Researcher: The target is a MafI family immunity protein from Burkholderiales.

Target sequence: MSNRTLIERIESGLADIRAGKISARTFAEIVRNNGRALEGMPYALIREFELLALELEIADWYVEDGFSPELAPLLVKTQAWLAMLPRDV

Starting minibinder sequence: SMTLEEYLEKVAEAQGRIAEAQGRIALHEALAPDSADNPKVTAENMDIINDAMKEIFDLTRKIIKQIKEAQ

A model of the two together, with the target as the first chain:
Amino acid sequence: MSNRTLIERIESGLADIRAGKISARTFAEIVRNNGRALEGMPYALIREFELLALELEIADWYVEDGFSPELAPLLVKTQAWLAMLPRDV
Amino acid sequence: SMTLEEYLEKVAEAQGRIAEAQGRIALHEALAPDSADNPKVTAENMDIINDAMKEIFDLTRKIIKQIKEAQ
Repeated sequence: MSNRTLIERIESGLADIRAGKISARTFAEIVRNNGRALEGMPYALIREFELLALELEIADWYVEDGFSPELAPLLVKTQAWLAMLPRDV
Repeated sequence: SMTLEEYLEKVAEAQGRIAEAQGRIALHEALAPDSADNPKVTAENMDIINDAMKEIFDLTRKIIKQIKEAQ
């Protein structure tokens, strides 16, 4: 599977969470599973998506308890991370 | 039902697992900065951190629920 396909899956998930169609936990799984399959990744970018996935999981726990966590900064960070990824591997 | 002592002990144990996992990531980066194993080491230890943090969260929810029910 190409990096482009994996990145498109994460981008689709980002649109879905912004639209309220999926939970932060579901998006965390999308980032983690597709991110781990990416090839040619500098280690700093790997560390970044692992931390983003963790932060999204934590945000989901707060929603379960009735809090409204600030997802927008996490989603902006995820979008910025996507822009740095190697698409032509 | 969980006592406060049991709660604090379980949280401390989970915090220890977090610290150990963070230490393994940092040590591997320091000793083998160009290793092809760095992504795998990071992923394995981040899974440990996630599980331990979830356990702390669940324990905290449980103790808060017990306090509310005792009122």

The structures and binding effects discussed here may be plausible, but all are computed rather than measured.

What does the binder mutation R61E do?

Modeller: Binder R61 forms salt bridges with target E64 and D65. With glutamate there, the mutant is predicted to bind worse, so the starting design remains the incumbent. No reliable bound arrangement emerges, probably because an acid facing two other acids turns attraction into repulsion.

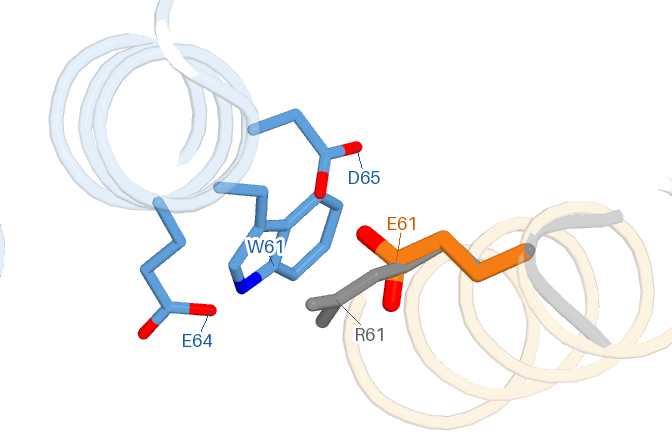
R61E is overlaid on the earlier pose near target W61, E64 and D65, with the old side chain gray, the new one orange and target residues blue. Only one of the repeated predictions is pictured each time, with dashes for its possible hydrogen bonds; only those that persist from model to model count as bonds in the text.

Researcher: What about E29Y+I49L?

Modeller: E29, on the binder's first helix, lies against target Y43 and pairs with target R47, while I49, on the second, only grazes target L54. The pair comes out behind in the prediction. Its placement is uncertain; losing the salt bridge could matter, but the two mutations cannot be judged separately.

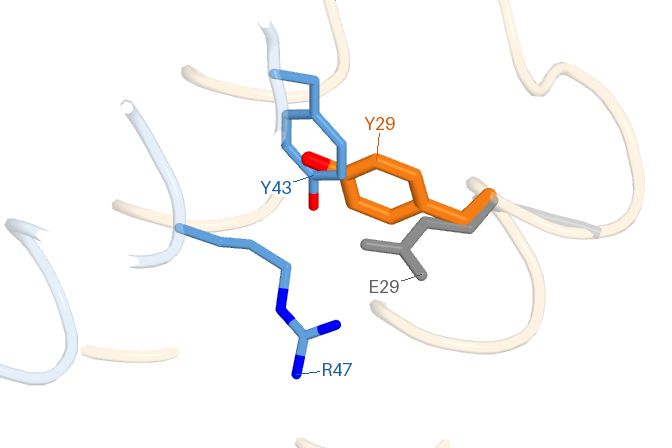
E29Y is superimposed on the earlier pose beside target Y43 and R47.

Researcher: And F57P?

Modeller: Binder F57 rests against target W61, Y62 and D65. The predicted effect is negative, and the complex has no dependable geometry. Proline removes the aromatic ring and lacks the backbone hydrogen-bond donor that a helix uses, so both packing and helix shape may suffer.

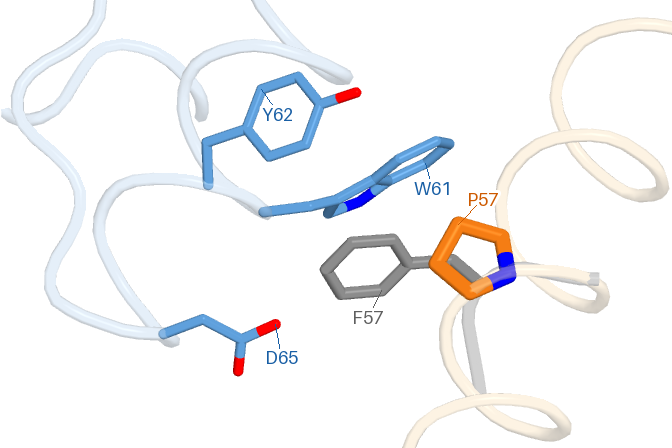
F57P is overlaid on the earlier pose with target W61, Y62 and D65.

Researcher: How does M53I fare?

Modeller: Binder M53 touches a hydrophobic patch made of target L54, I58 and W61. Predicted binding is stronger with isoleucine, and this mutant becomes the incumbent. I53 meets target L54 and W61 but not I58, so the contacts alone do not explain the gain. Perhaps a less flexible side chain gives up less freedom on binding.

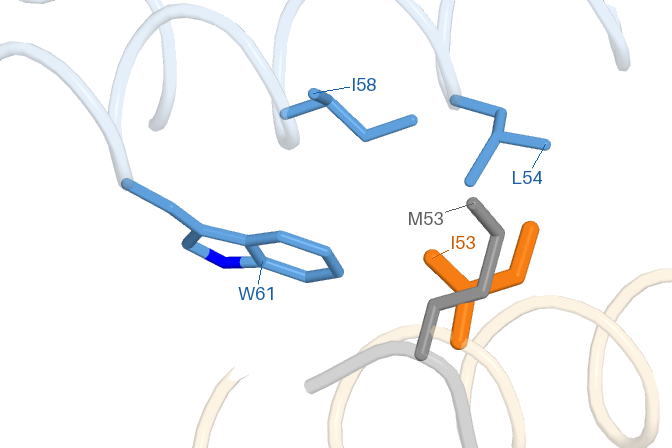
M53I is shown with target L54, I58 and W61.

Researcher: What happens with F57H?

Modeller: In the incumbent, the F57 ring contacts target W61 and Y62. Histidine is predicted to be severely damaging. There is no trustworthy pose to inspect, but a smaller, more polar ring plausibly makes a poor partner for those two aromatics.

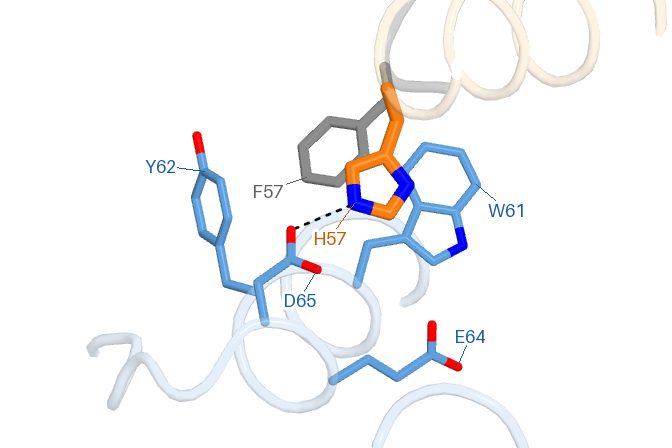
F57H appears beside target W61, Y62, E64 and D65.

Researcher: What does A43S do?

Modeller: The methyl group of binder A43 sits against target R36. This mutant comes out far behind in the prediction, with its docking unresolved. Serine may put a hydroxyl where it finds no partner, and it also favors a helix less than alanine does.

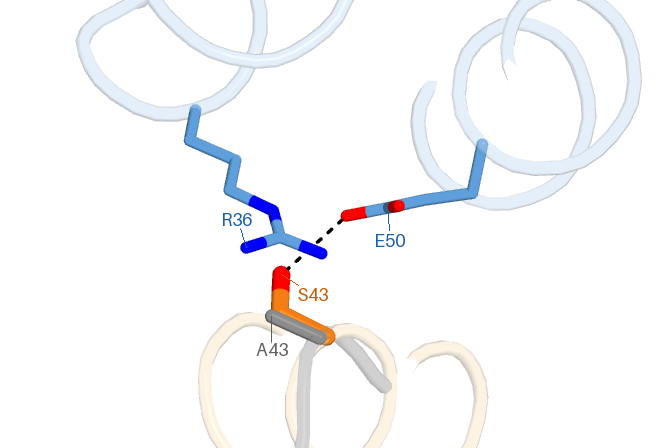
A43S is drawn with target R36 and E50.

Researcher: And N50R?

Modeller: Binder N50 touches target L54 and hydrogen-bonds to target E57. The mutant is predicted to bind far better and takes over as incumbent, carrying M53I with it. R50 lies along both target residues and forms a salt bridge with E57, although binder I53 loses contact with L54. Arginine likely suits this spot because its long stem covers nonpolar surface while its charged tip reaches the acid.

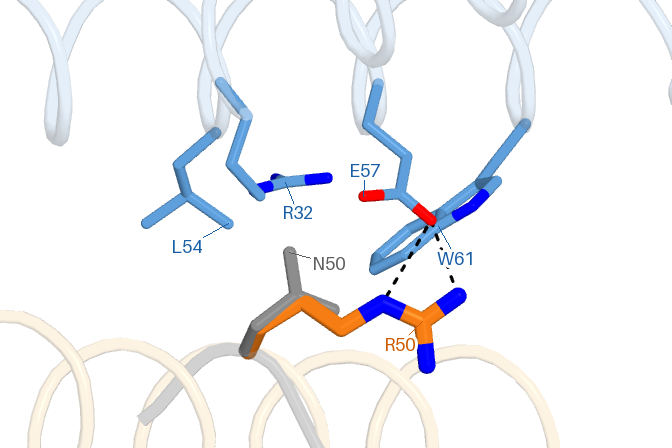
N50R is shown among target R32, L54, E57 and W61.

Researcher: How about F57K?

Modeller: Binder F57 now contacts target W61, Y62 and D65. With lysine, predicted binding is much weaker. K57 keeps only the W61 contact; elsewhere, binder T42 reaches target I46, and binder R50 comes near the similarly charged target R32. As with proline and histidine, the likely cost is losing a broad hydrophobic ring.

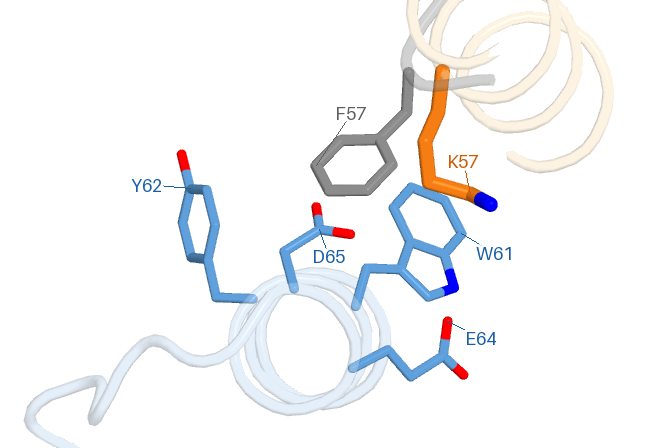
F57K is pictured with target W61, Y62, E64 and D65.

Researcher: What comes of R50Y?

Modeller: Binder R50 covers target L54 and pairs with target E57. Tyrosine has a negative predicted effect. It touches target L54, E57 and W61, while binder T42 and I53 gain contacts with target I46 and L54, respectively. The added packing apparently cannot make up for the missing salt bridge.

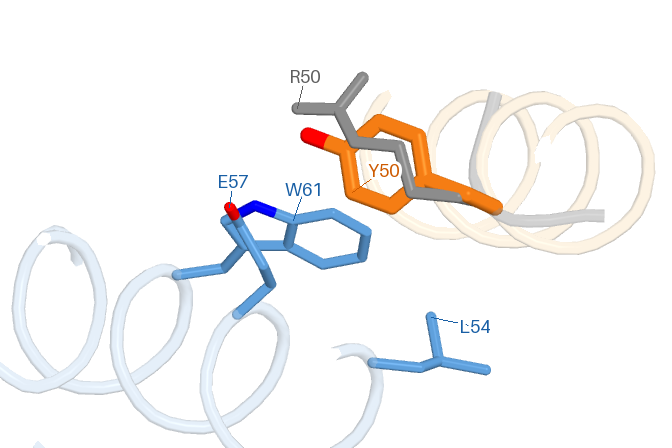
R50Y appears with target L54, E57 and W61.

Researcher: And T42F?

Modeller: Binder T42 leans on target Y43 and hydrogen-bonds to it. Phenylalanine is predicted to be tolerated, with no clear gain, so the incumbent stays. F42 reaches target Y43, R47 and E50, and binder E29 and P39 add interactions with Y43. However, binder A43 parts from target R36, and binder F57 from target D65, so gains and losses may cancel.

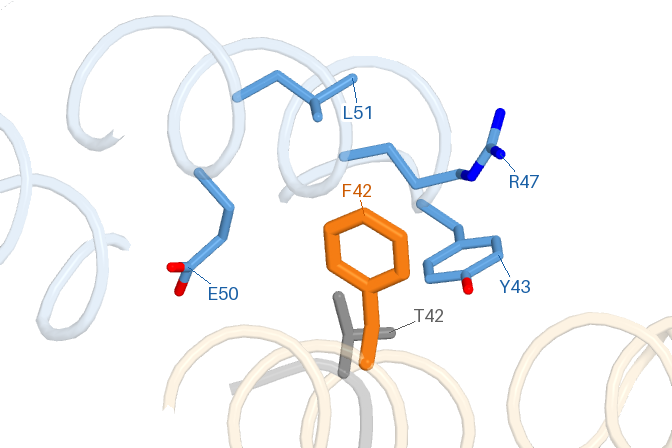
T42F is drawn beside target Y43, R47, E50 and L51.

Researcher: What does R50K+R61V do?

Modeller: Both binder arginines form salt bridges, R50 with target E57 and R61 with target E64 and D65. R61 also hydrogen-bonds to the backbone of target W61. The double mutant is predicted to bind much worse. K50 still touches target L54 and E57, but lacks the salt bridge and sits near the positive target R32, while V61 makes no lasting contact. Losing charge pairing at both sites is the probable cause, though each mutation's share is unknown.

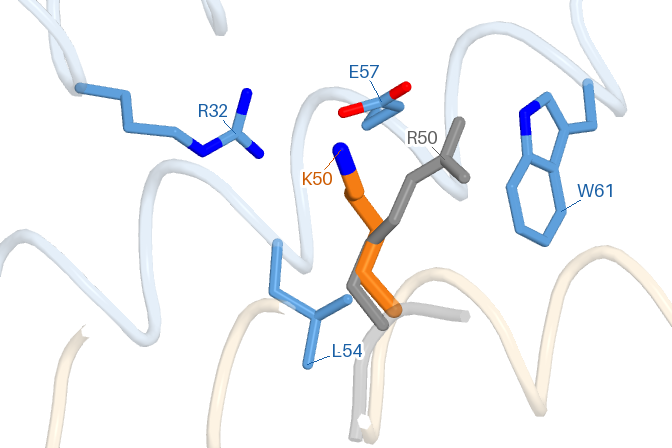
R50K is shown with target R32, L54, E57 and W61.

Researcher: How does P39F+R61D compare?

Modeller: Binder P39 sits against target I46, and binder R61 engages the acidic target pair E64 and D65. The predicted effect is strongly negative, and no convincing complex forms in the model. Repulsion of the new aspartate would fit the R61E result, but the bulky phenylalanine may contribute too.

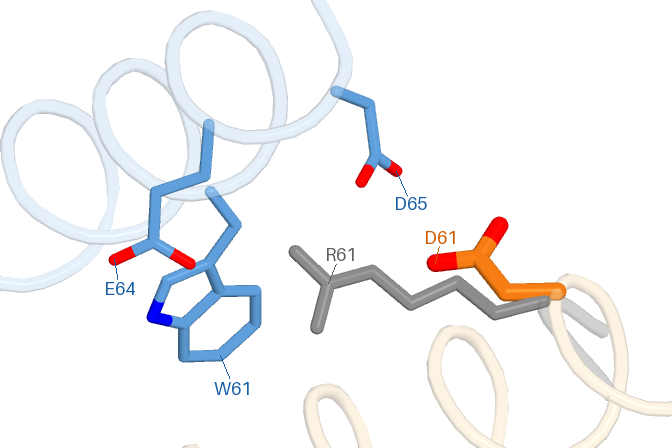
R61D is superimposed on the earlier pose near target W61, E64 and D65.

Researcher: What about A43W+R50N?

Modeller: Binder A43 contacts target R36, while binder R50 spans target L54 and E57. Together the mutations are predicted to be highly damaging, leaving the binding mode unclear. Returning to asparagine undoes a large earlier gain, and tryptophan may crowd target R36, although its own effect is not isolated.

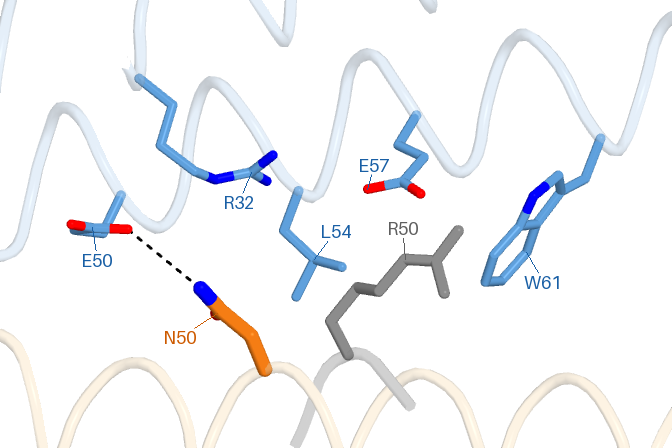
R50N appears among target R32, E50, L54, E57 and W61.

Researcher: And R50A alone?

Modeller: Again, the binder arginine supplies packing against target L54 and a salt bridge to target E57. Alanine comes out behind in the prediction. It scarcely reaches target L54, E57 or W61. Binder E29 and P39 gain contacts around target Y43, while binder A43 and F57 lose target R36 and D65, respectively. Alongside tyrosine and asparagine, this suggests that the position benefits from reach and positive charge together.

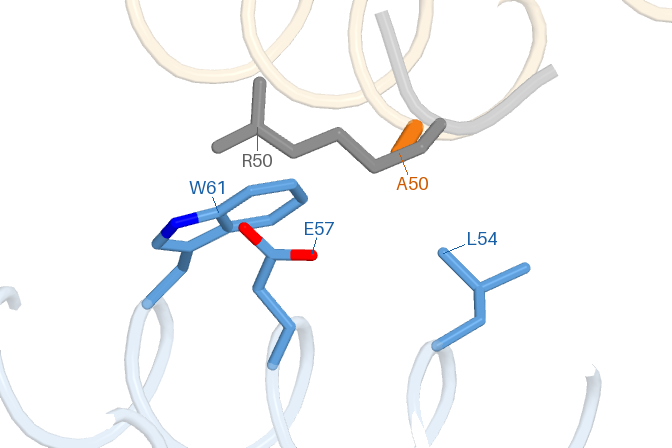
R50A is pictured with target L54, E57 and W61.

Researcher: What happens with I25L+I53T?

Modeller: Binder I25 just brushes target Y43, and binder I53 nestles against target I58 and W61. Predicted binding is about the same, so neither mutation is kept. L25 remains peripheral, T53 retains only W61, and binder T42 shifts from target Y43 to I46. Threonine, branched like isoleucine, may preserve enough packing, or the two mutations may offset each other.

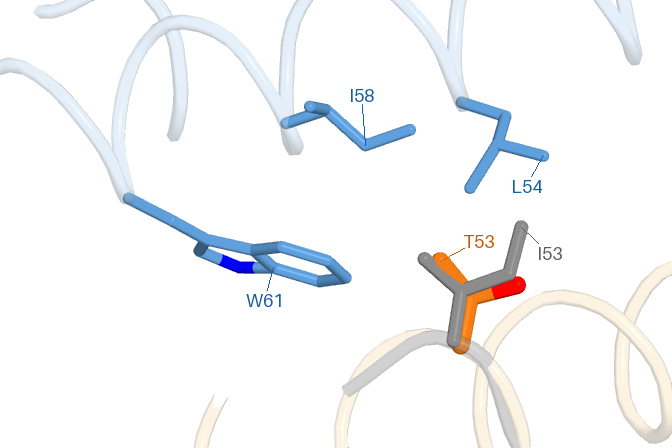
I53T is drawn with target L54, I58 and W61.

Researcher: How does E29Y+K54N fare?

Modeller: Binder E29 touches target Y43 and pairs with target R47; binder K54 lies against target W61. This mutant falls far behind in the prediction. Y29 keeps the Y43 contact without the salt bridge, while N54 still touches W61 and hydrogen-bonds to it and to target E57. Among other shifts, binder F57 loses target D65 and binder R50 approaches target R32. The new hydrogen bonds may not repay the cost of shedding water, but neither mutation can be singled out.

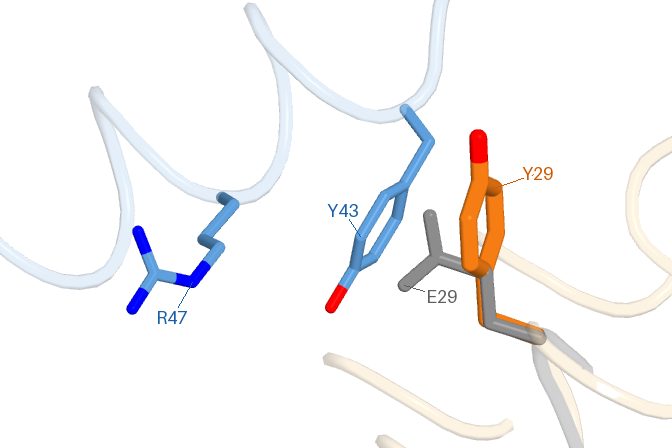
E29Y is shown beside target Y43 and R47.

Researcher: And E29K?

Modeller: This reverses the charge of the binder residue that contacts target Y43 and bridges to target R47. The predicted effect is roughly neutral, and the incumbent stands. K29 still touches Y43 but loses the bridge. Binder I25 gains contact with that tyrosine as binder N38 and T42 leave it, with T42 meeting target I46. The salt bridge thus seems dispensable, so its loss alone is unlikely to explain either mutant containing E29Y.

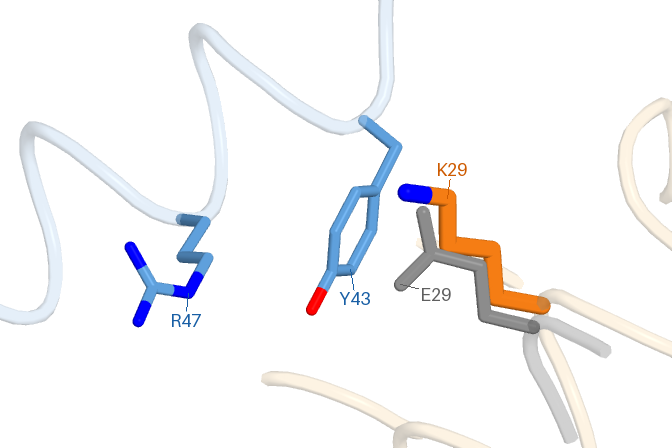
E29K appears with target Y43 and R47.

Researcher: What does I25L+N38T do?

Modeller: Both binder residues lie by target Y43, with I25 at the fringe and N38 in direct contact. The combination is predicted to be advantageous and becomes the incumbent. L25 still only skims Y43, T38 rests against it, and binder T42 trades its Y43 interactions for contact with target I46. That trade also occurs in mutants with no gain, so the contacts offer no clear explanation, and neither mutation appears alone.

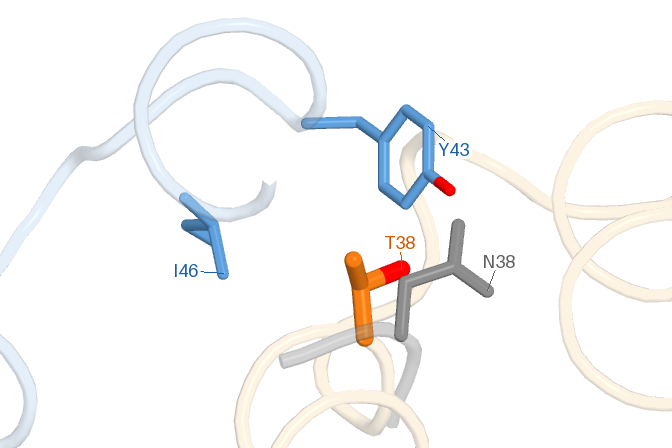
N38T is pictured near target Y43 and I46.

Researcher: What about I63M+I64V?

Modeller: Neither binder isoleucine has a persistent contact with the target. The mutant comes out about level in the prediction and is not carried forward. M63 and V64 also stay off the interface, which probably explains why these conservative swaps matter little.

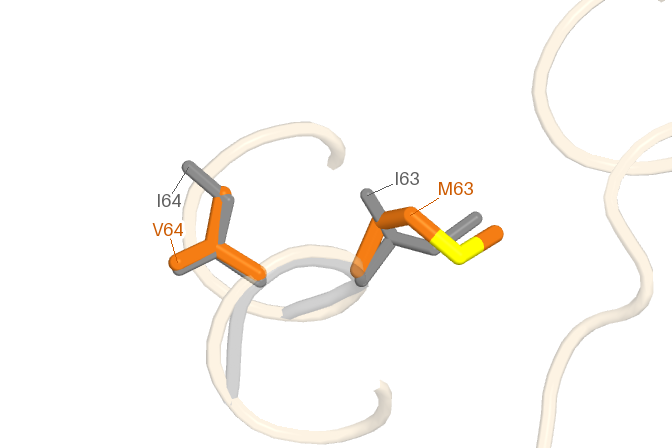
I63M+I64V is shown with no target residue near enough to draw.

Researcher: Which design is best overall?

Modeller: The incumbent carrying I25L+N38T+N50R+M53I, which is predicted to bind far better than the start and has a confidently modelled interface.

Its sequence is: SMTLEEYLEKVAEAQGRIAEAQGRLALHEALAPDSADTPKVTAENMDIIRDAIKEIFDLTRKIIKQIKEAQ

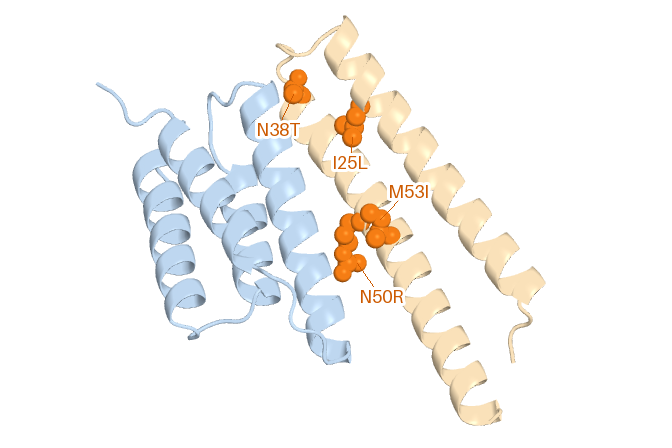
The whole final complex shows the target in pale blue and the binder in pale orange, with side chains that differ from the start as orange spheres.

Researcher: So what does this target want from a binder?

Modeller: The predictions favor a helix with a hydrophobic face and well-placed charges. Arginine is preferred at binder position 50, reaching target E57, and at 61, reaching target E64 and D65. Between them, binder F57 supplies a hydrophobic ring against target W61 and Y62, and isoleucine is favored over methionine at 53, beside target I58 and W61. Binder K54 also lines W61. Binder M46 covers target E50, L51 and L54, and binder D47 pairs with target R36, though neither is varied here.

The predictions also favor a small nonpolar residue at binder position 43, and L25 together with T38 near target Y43. That end is more forgiving, accepting lysine at binder position 29 or phenylalanine at 42. The binder changes to avoid, on these predictions, are an acid at 61, proline or polar residues at 57, serine at 43, and replacements at 50 that give up the salt bridge.